# Editing a minibinder against ureidoglycolate hydrolase

Our target was ureidoglycolate hydrolase from Actinomycetes: MPETLTTHPLPSEIVTPAGFEPFGVVLTPMEDGTPFTAEEAVLDVSNGIPRFYLMHLEDKAPEFVRVTRHLETTQTLMAVGDVEWTIAVAAPGIEEPTLDDLRAFRIPPRTAITMRKGTWHAGPFFAEPSMDFVNLELDDTNVTDHHNHRLDDAFGVRVVIDAE

Our starting point was an 83-residue minibinder: MDKFELQKMVYEMSPEEVLEFAKRILERVEAKDLGSGDEEKLIRVAIQMAINALDEVYDAAEDDPEIRREARRLIRRLKRELR

The two are predicted to dock like this:
Amino acid sequence: MPETLTTHPLPSEIVTPAGFEPFGVVLTPMEDGTPFTAEEAVLDVSNGIPRFYLMHLEDKAPEFVRVTRHLETTQTLMAVGDVEWTIAVAAPGIEEPTLDDLRAFRIPPRTAITMRKGTWHAGPFFAEPSMDFVNLELDDTNVTDHHNHRLDDAFGVRVVIDAE
Amino acid sequence: MDKFELQKMVYEMSPEEVLEFAKRILERVEAKDLGSGDEEKLIRVAIQMAINALDEVYDAAEDDPEIRREARRLIRRLKRELR
């Protein structure tokens, strides 16, 4: 029973398609008319009724004590506005992520991510007092498909993402 | 009652109500009072919703170690019922 949590620093990196590939895909603007390719075929919202909405968040300092996964759907996130944000992730298929499984990515403006089914995540995090995010998931993702793993319970830590 | 009505109920609960809700779910599960079909599905949804609400109670109760201990205890027991 931890009475005081240890701070566990987690370095961040600027997201790249290759670096993010185990966790999902990175979406950046492409020229209109660019032909579809199979590498784009990651989005899967077929297990239910898609929910596409603007999610408002306040006071999301880059620290966390738990990670969440969604098993029935991919989840697409994009910040509204020309603002950088950060997300922590661990690969799908891990039932109980360890601290070594965590990676943190800084997401530049005009960039979306689609996380694979089962990708663990914490965030979005940002320096602004509030931000809005495009969020694409299912109507019941937050009802039946919201699965947490507590790092404070498992390891006695609070994870703090290093800003640079 | 459907899962969205249950979600709304749980969303409006105080921390004390969440703890009581979780305890009642455990009592029903331990008594094997799960019903069948749609009722059983809703009870399994309720287990997951209780776990998630307890995580919120835990996060918010950093100044109350008794509430944190109880929430963690209930989360662990409820997670066993999902396995």
């Amino acid at each position: 029973m931890p009475e005081t949590l240890t701070t566990h620093p987690l370095p961040s990196e600027i997201v790249t398609p290759a670096g993010f590939e185990p966790f999902g895909v990175v979406l950046t603007p492409m020229e209109d008319g660019t032909p579809f390719t199979a590498e784009e075929a990651v989005l899967d919202v077929s297990n239910g009724i898609p929910r596409f909405y603007l999610m408002h968040l306040e006071d999301k300092a880059p620290e966390f004590v738990r990670v969440t996964r969604h098993l029935e759907t991919t989840q697409t996130l994009m910040a509204v506005g020309d603002v950088e944000w950060t997300i922590a992730v661990a690969a799908p298929g891990i039932e109980e992520p360890t601290l070594d499984d965590l990676r943190a990515f800084r997401i530049p403006p005009r960039t979306a991510i689609t996380m694979r089914k089962g990708t663990w995540h914490a965030g979005p995090f940002f320096a602004e007092p509030s931000m809005d995010f495009v969020n694409l998931e299912l109507d019941d993702t937050n009802v039946t498909d919201h699965h947490n793993h507590r790092l404070d319970d498992a390891f006695g830590v609070r994870v703090v993402i290093d800003a640079e | 009652m459907d899962k969205f009505e249950l979600q709304k109920m749980v969303y409006e609960m105080s921390p004390e109500e969440v703890l009581e809700f979780a305890k009642r779910i455990l009592e029903r599960v331990e008594a094997k009072d799960l019903g069948s079909g749609d009722e059983e599905k809703l009870i399994r949804v309720a287990i997951q919703m209780a776990i998630n609400a307890l995580d919120e109670v835990y996060d918010a109760a950093e100044d109350d170690p008794e509430i944190r201990r109880e929430a963690r205890r209930l989360i662990r027991r409820l997670k066993r019922e999902l396995r």

The site lay mainly along target residues D139 to D153, together with R66. The binder's helix 1 met target D139, D140 and V143, helix 3 ran past T144, H146, N148, R150 and R66, and helix 4 reached N148 and D153.

No binding experiment backs what follows; structures and outcomes alike are predictions. In each round, a script edited the best binder so far, which I'll call the current lead.

## Round 1: Y58W

We began on helix 3, where binder Y58 rested against target R150. The Y58W variant's predicted affinity increased, and it became the current lead. Tryptophan kept R150 and also reached target D153, probably thanks to its larger ring system.

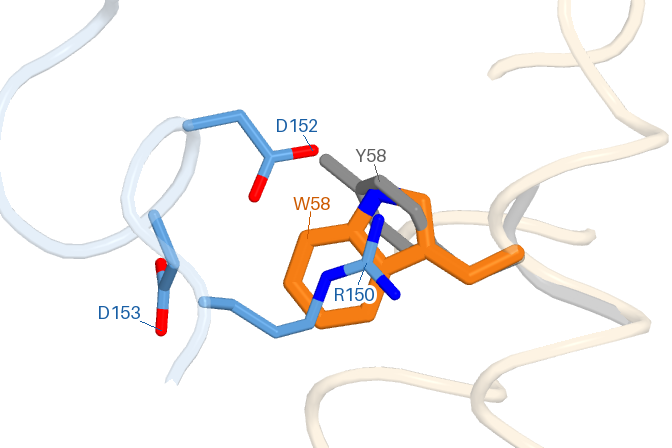
Y58W near target R150, D152 and D153, with the old side chain gray, the new one orange and target residues blue. In every panel, a dashed line is a polar contact in that particular model; the description keeps to bonds found in a majority of the models.

## Round 2: D55N and R72L

Binder D55 touched target R66, hydrogen-bonded to N148 and formed a salt bridge with R150, while binder R72 paired with target D153. Per the model, these edits probably lowered affinity sharply. N55 still hydrogen-bonded to R150 and L72 touched D153, but losing both salt bridges together may have been too costly.

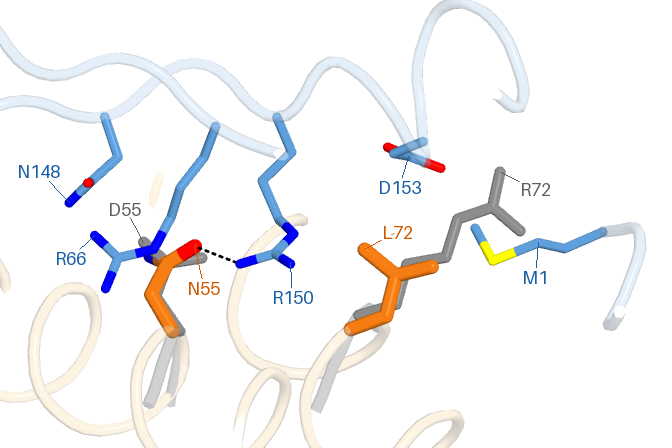
D55N and R72L near target R66, N148, R150 and D153.

## Round 3: S14Y, D55E, E56A and R69A

Binder D55 and E56 paired with target R150 and R66 respectively; S14 and R69 had no stable partners. Modelled binding deteriorated greatly versus the current lead. E55 merely touched target N148 and the other new residues made no lasting contact, suggesting that releasing both arginines hurt.

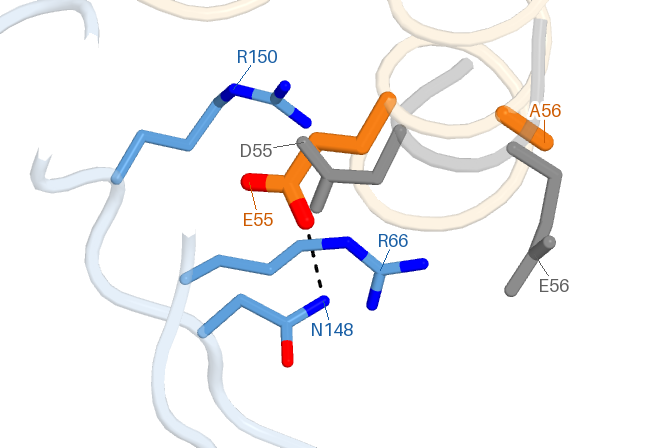
D55E and E56A near target R66, N148 and R150.

## Round 4: I51E and D55N

Binder I51 had no regular target contact and sat one helical turn from D55, the partner of target R150. The thing to know about this pair is that it left the predicted interaction about the same, so it was not kept. Binder E51 and N52 gained hydrogen bonds to target N148, and Q48 to the T144 backbone, perhaps offsetting the lost salt bridge.

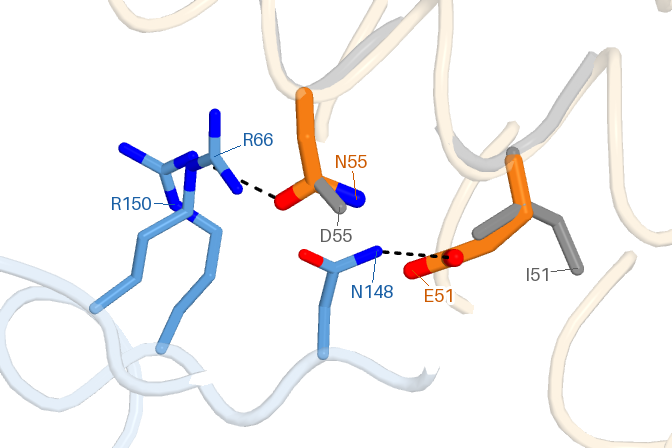
I51E and D55N near target R66, N148 and R150.

## Round 5: Q48H and N52D

On helix 3, binder Q48 and N52 both hydrogen-bonded to the backbone of target H146. As a result of these edits, predicted affinity fell. H48 leaned on target T144 and D52 still bonded to H146, but both backbone bonds were gone, which may explain the decline.

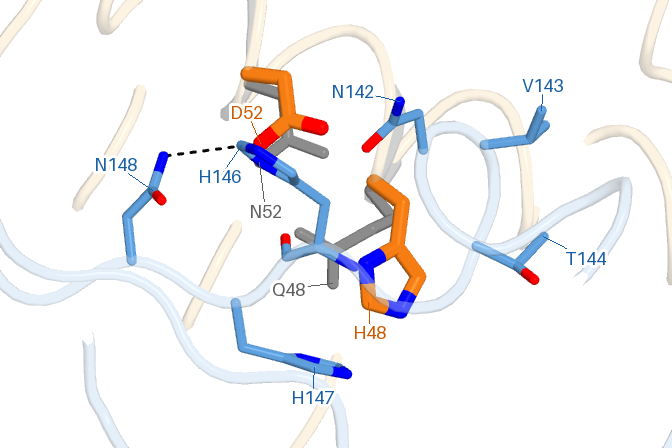
Q48H and N52D near target T144, H146, H147 and N148.

## Round 6: D55P and R72D

Binder D55 and R72 held salt bridges to target R150 and D153. The computed binding outlook was strongly negative, and the variant could not be placed reliably. Proline may have distorted helix 3, and aspartate at 72 would have faced a like charge.

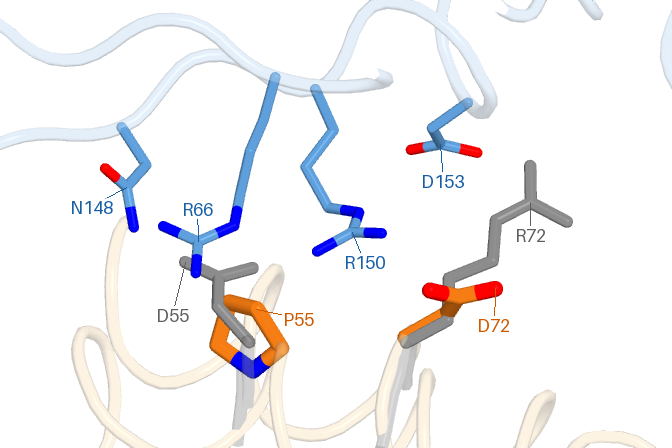
D55P and R72D overlaid on the earlier pose, near target R66, N148, R150 and D153.

## Round 7: E62A and R76F

Binder E62 sat in a loop without a steady partner, while R76 on helix 4 paired with target D153. The variant's predicted affinity was roughly maintained, and the current lead stayed. Neither new residue engaged the target, so that bridge seemed dispensable, perhaps because binder R72 also held D153.

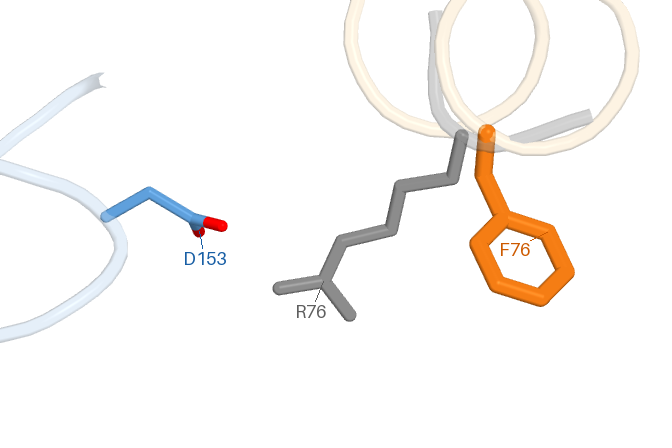
R76F near target D153.

## Round 8: K3Y, Q7L, Q48R and W58F

Binder K3 paired with target D140, Q7 touched V143, Q48 bonded to the H146 backbone, and W58 covered R150 and D153. Per the model, this set probably cut affinity severely. No trustworthy pose emerged, so contacts could not tell us which edit was responsible.

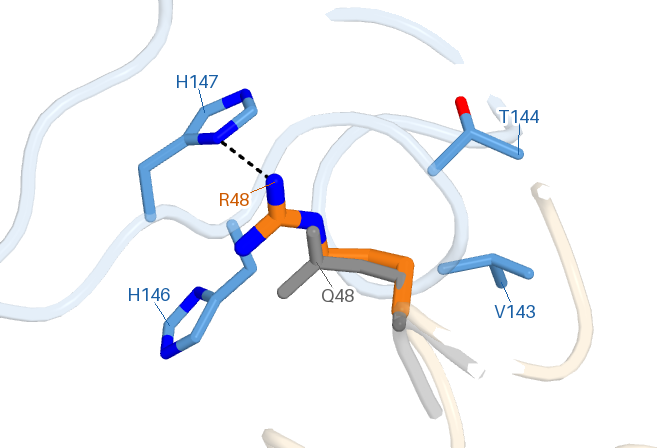
Q48R near target V143, T144, H146 and H147.

## Round 9: N52E, D55E, E56S and K79T

Binder N52 and K79 bonded to the target backbone at H146 and N148, while D55 and E56 held target R150 and R66. Predicted binding deteriorated steeply versus the current lead. The binder's placement became uncertain, possibly because so many polar links were disturbed at once.

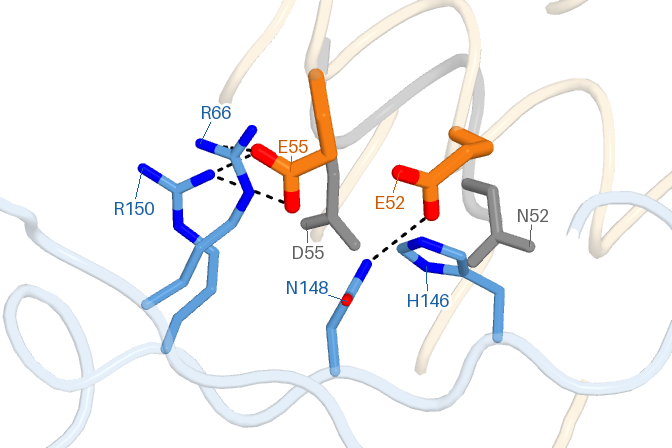
N52E and D55E near target R66, H146, N148 and R150.

## Round 10: K3Y, D33L, E56M and W58Y

Binder K3 and E56 paired with target D140 and R66, W58 lay against R150 and D153, and loop residue D33 had no stable partner. These edits greatly weakened the modelled interaction. There was no dependable pose to inspect, though removing two salt-bridging side chains was a plausible cause.

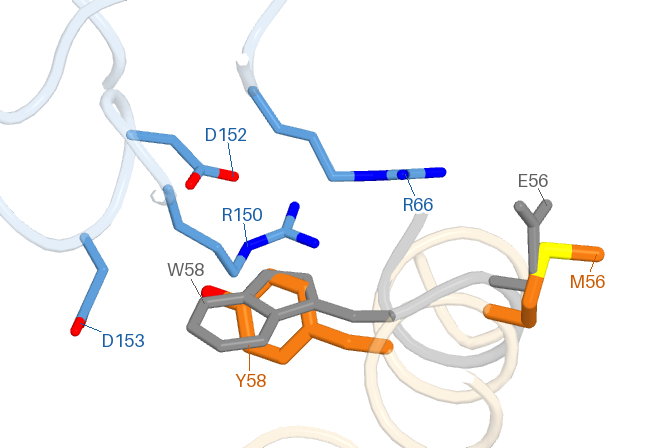
E56M and W58Y near target R66, R150, D152 and D153.

## Round 11: Q48Y

Here only binder Q48 changed, a hydrogen-bond partner of the target H146 backbone. As a result of Q48Y, some predicted affinity was lost. Tyrosine settled against target H147, and that packing apparently did not repay the missing hydrogen bond.

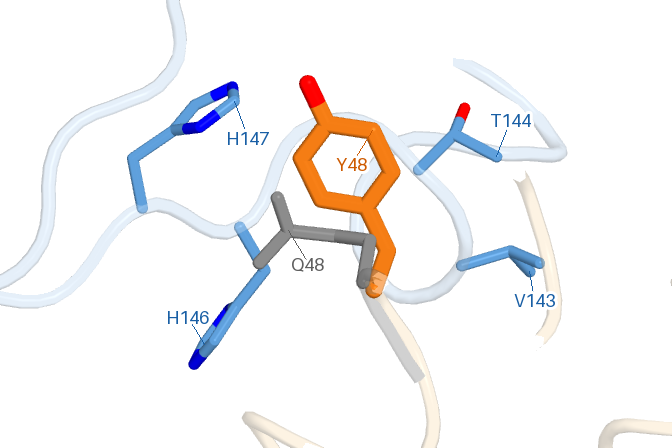
Q48Y near target T144, H146 and H147.

## Round 12: Q7E, Q48R, I51E and D55N

Binder Q7 touched target V143, Q48 the H146 backbone, and D55 R66, N148 and R150; I51 had no steady partner. The computed binding outlook was positive, and all four edits entered the current lead.

E7 stayed on V143, while R48 lay along target T144 and hydrogen-bonded to H147. Binder E51 and N52 bonded to target N148, and N55 to R150. Since I51E with D55N had been neutral, the gain probably required Q7E, Q48R or both.

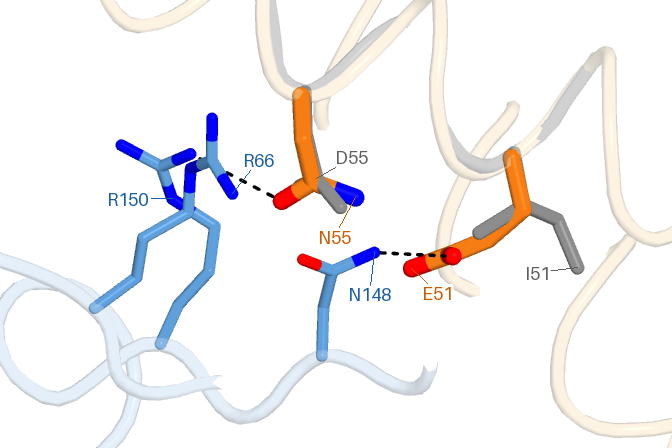
I51E and D55N near target R66, N148 and R150.

## Round 13: M49I

In the new lead, binder M49 on helix 3 nestled against target V143. The M49I variant's predicted affinity decreased sharply. Its placement was unreliable, leaving no contacts to explain why one hydrophobic residue served so differently from another.

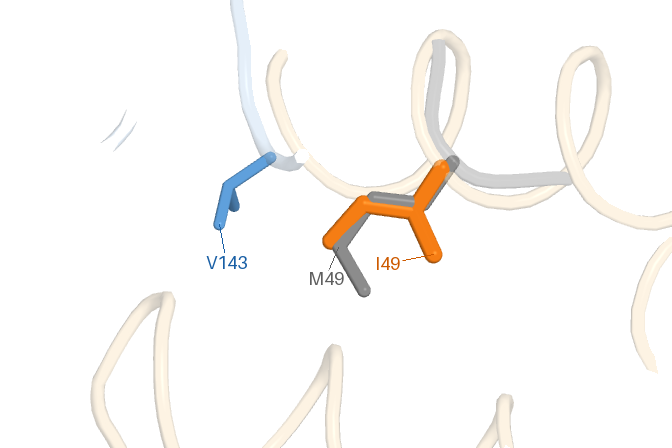
M49I overlaid on the earlier pose, near target V143.

## Round 14: R48M, E51T, E56R and D59V

Binder R48 and E51 hydrogen-bonded to target H147 and N148; E56 paired with R66, and D59 with both R66 and R150. Per the model, these edits probably reduced affinity drastically, leaving no convincing pose. Removing acids and adding an arginine opposite two target arginines likely spoiled the charge match.

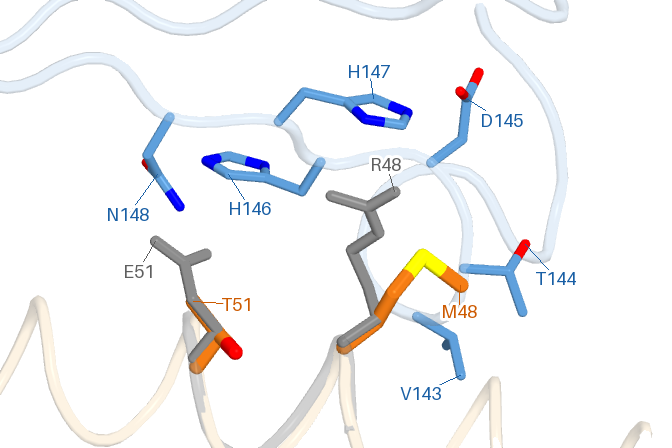
R48M and E51T overlaid on the earlier pose, near target T144, H147 and N148.

## Round 15: N52Y and D59E

Binder N52 bonded to target H146 and N148, and D59 bridged R66 and R150. Modelled binding fell far below that of the current lead, with no reliable arrangement. Tyrosine may have been too bulky, or glutamate too long despite keeping the charge.

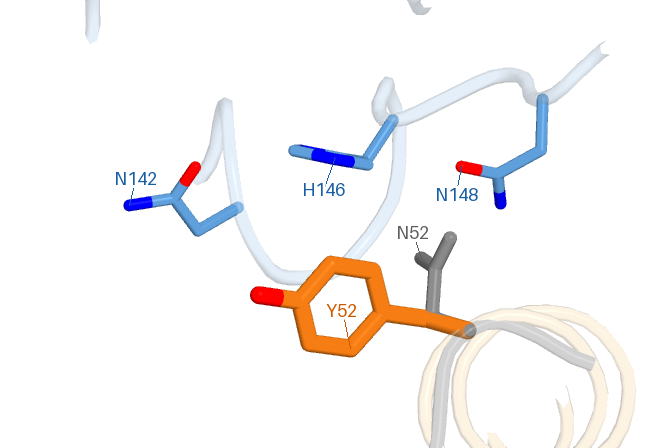
N52Y overlaid on the earlier pose, near target N142, H146 and N148.

## Round 16: E7K, D59V, R72K and R83N

Binder E7 touched target V143, D59 paired with R66 and R150, R72 paired with D153, and terminal R83 just grazed E96. The thing to know here is that the predicted interaction weakened greatly. The pose was uncertain, but losing D59's two salt bridges was a reasonable suspect.

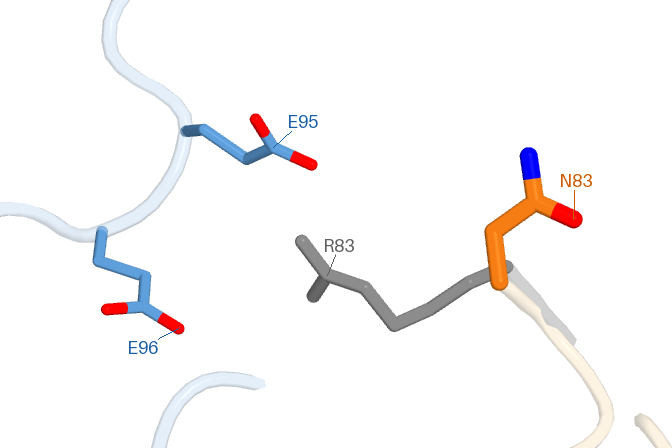
R83N overlaid on the earlier pose, near target E95 and E96.

## Round 17: W58Y

Binder W58, lying against target R150 and D153, went back to tyrosine. As a result, predicted affinity was neither clearly gained nor lost, and the current lead kept tryptophan. Y58 touched only R150, and binder N55 lost its backbone hydrogen bond to that residue. Tryptophan's extra reach apparently mattered less in this background.

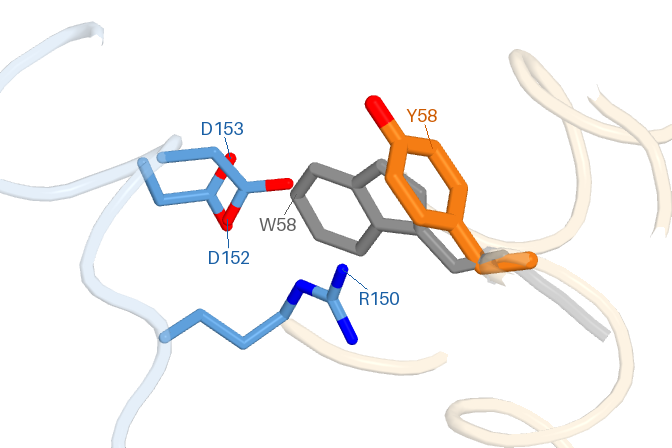
W58Y near target R150, D152 and D153.

## Round 18: E7H and M49I

Binder E7 and M49 met target V143 from helices 1 and 3. The computed binding outlook was positive, and both edits were carried forward. H7 and I49 still touched V143, so the contacts did not explain the gain. Because M49I alone had fared so poorly, its effect seemed to depend on position 7, although E7H was never tried alone.

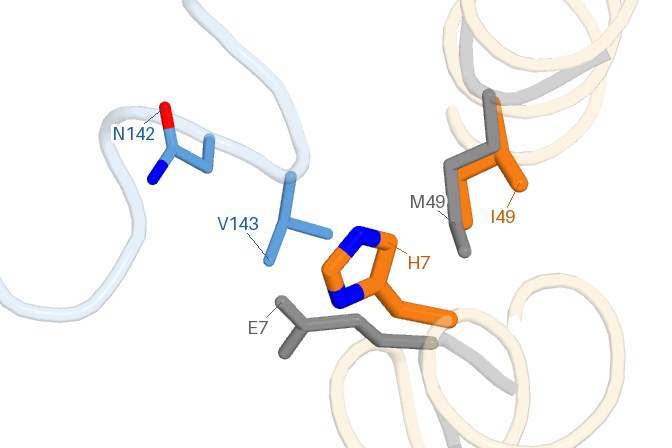
E7H and M49I near target N142 and V143.

## Q7H, Q48R, M49I, I51E, D55N and Y58W together

The best design came from round 18, carried these six changes, and was predicted to bind far better than the start, with a confidently modelled interface.

Its sequence was: MDKFELHKMVYEMSPEEVLEFAKRILERVEAKDLGSGDEEKLIRVAIRIAENALNEVWDAAEDDPEIRREARRLIRRLKRELR

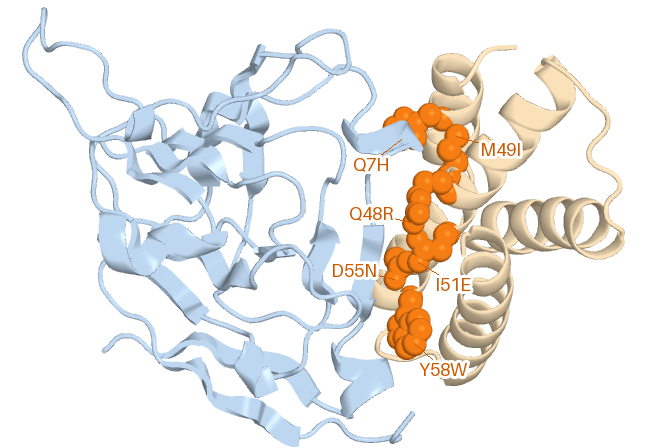
The final complex, with the target pale blue, the binder pale orange and side chains that differ from the start as orange spheres.

So what did this target want? The predictions favored charge matching: binder acids E56 and D59 facing the target's R66 and R150 patch, and basic K3 and R72 facing target D140 and D153. Every variant that altered one of those four fared far worse, though always alongside other edits. Binder R76 appeared more expendable.

In the middle, they favored hydrogen-bonding side chains on helix 3: R48 for target H147, E51 and N52 for N148 and, through N52, H146, and aspartate or asparagine at 55 for R150. Asparagine there held up only in variants that also had E51 and kept R72. For packing, they favored binder F4 and the H7 and I49 combination around target V143, with tryptophan or, in the later background, tyrosine at 58 against R150.

The predictions argued against tyrosine at 48 and against I49 alongside E7. Less directly, through combined edits, they argued against replacing N52, placing glutamate or proline at 55, and stripping several salt bridges at once.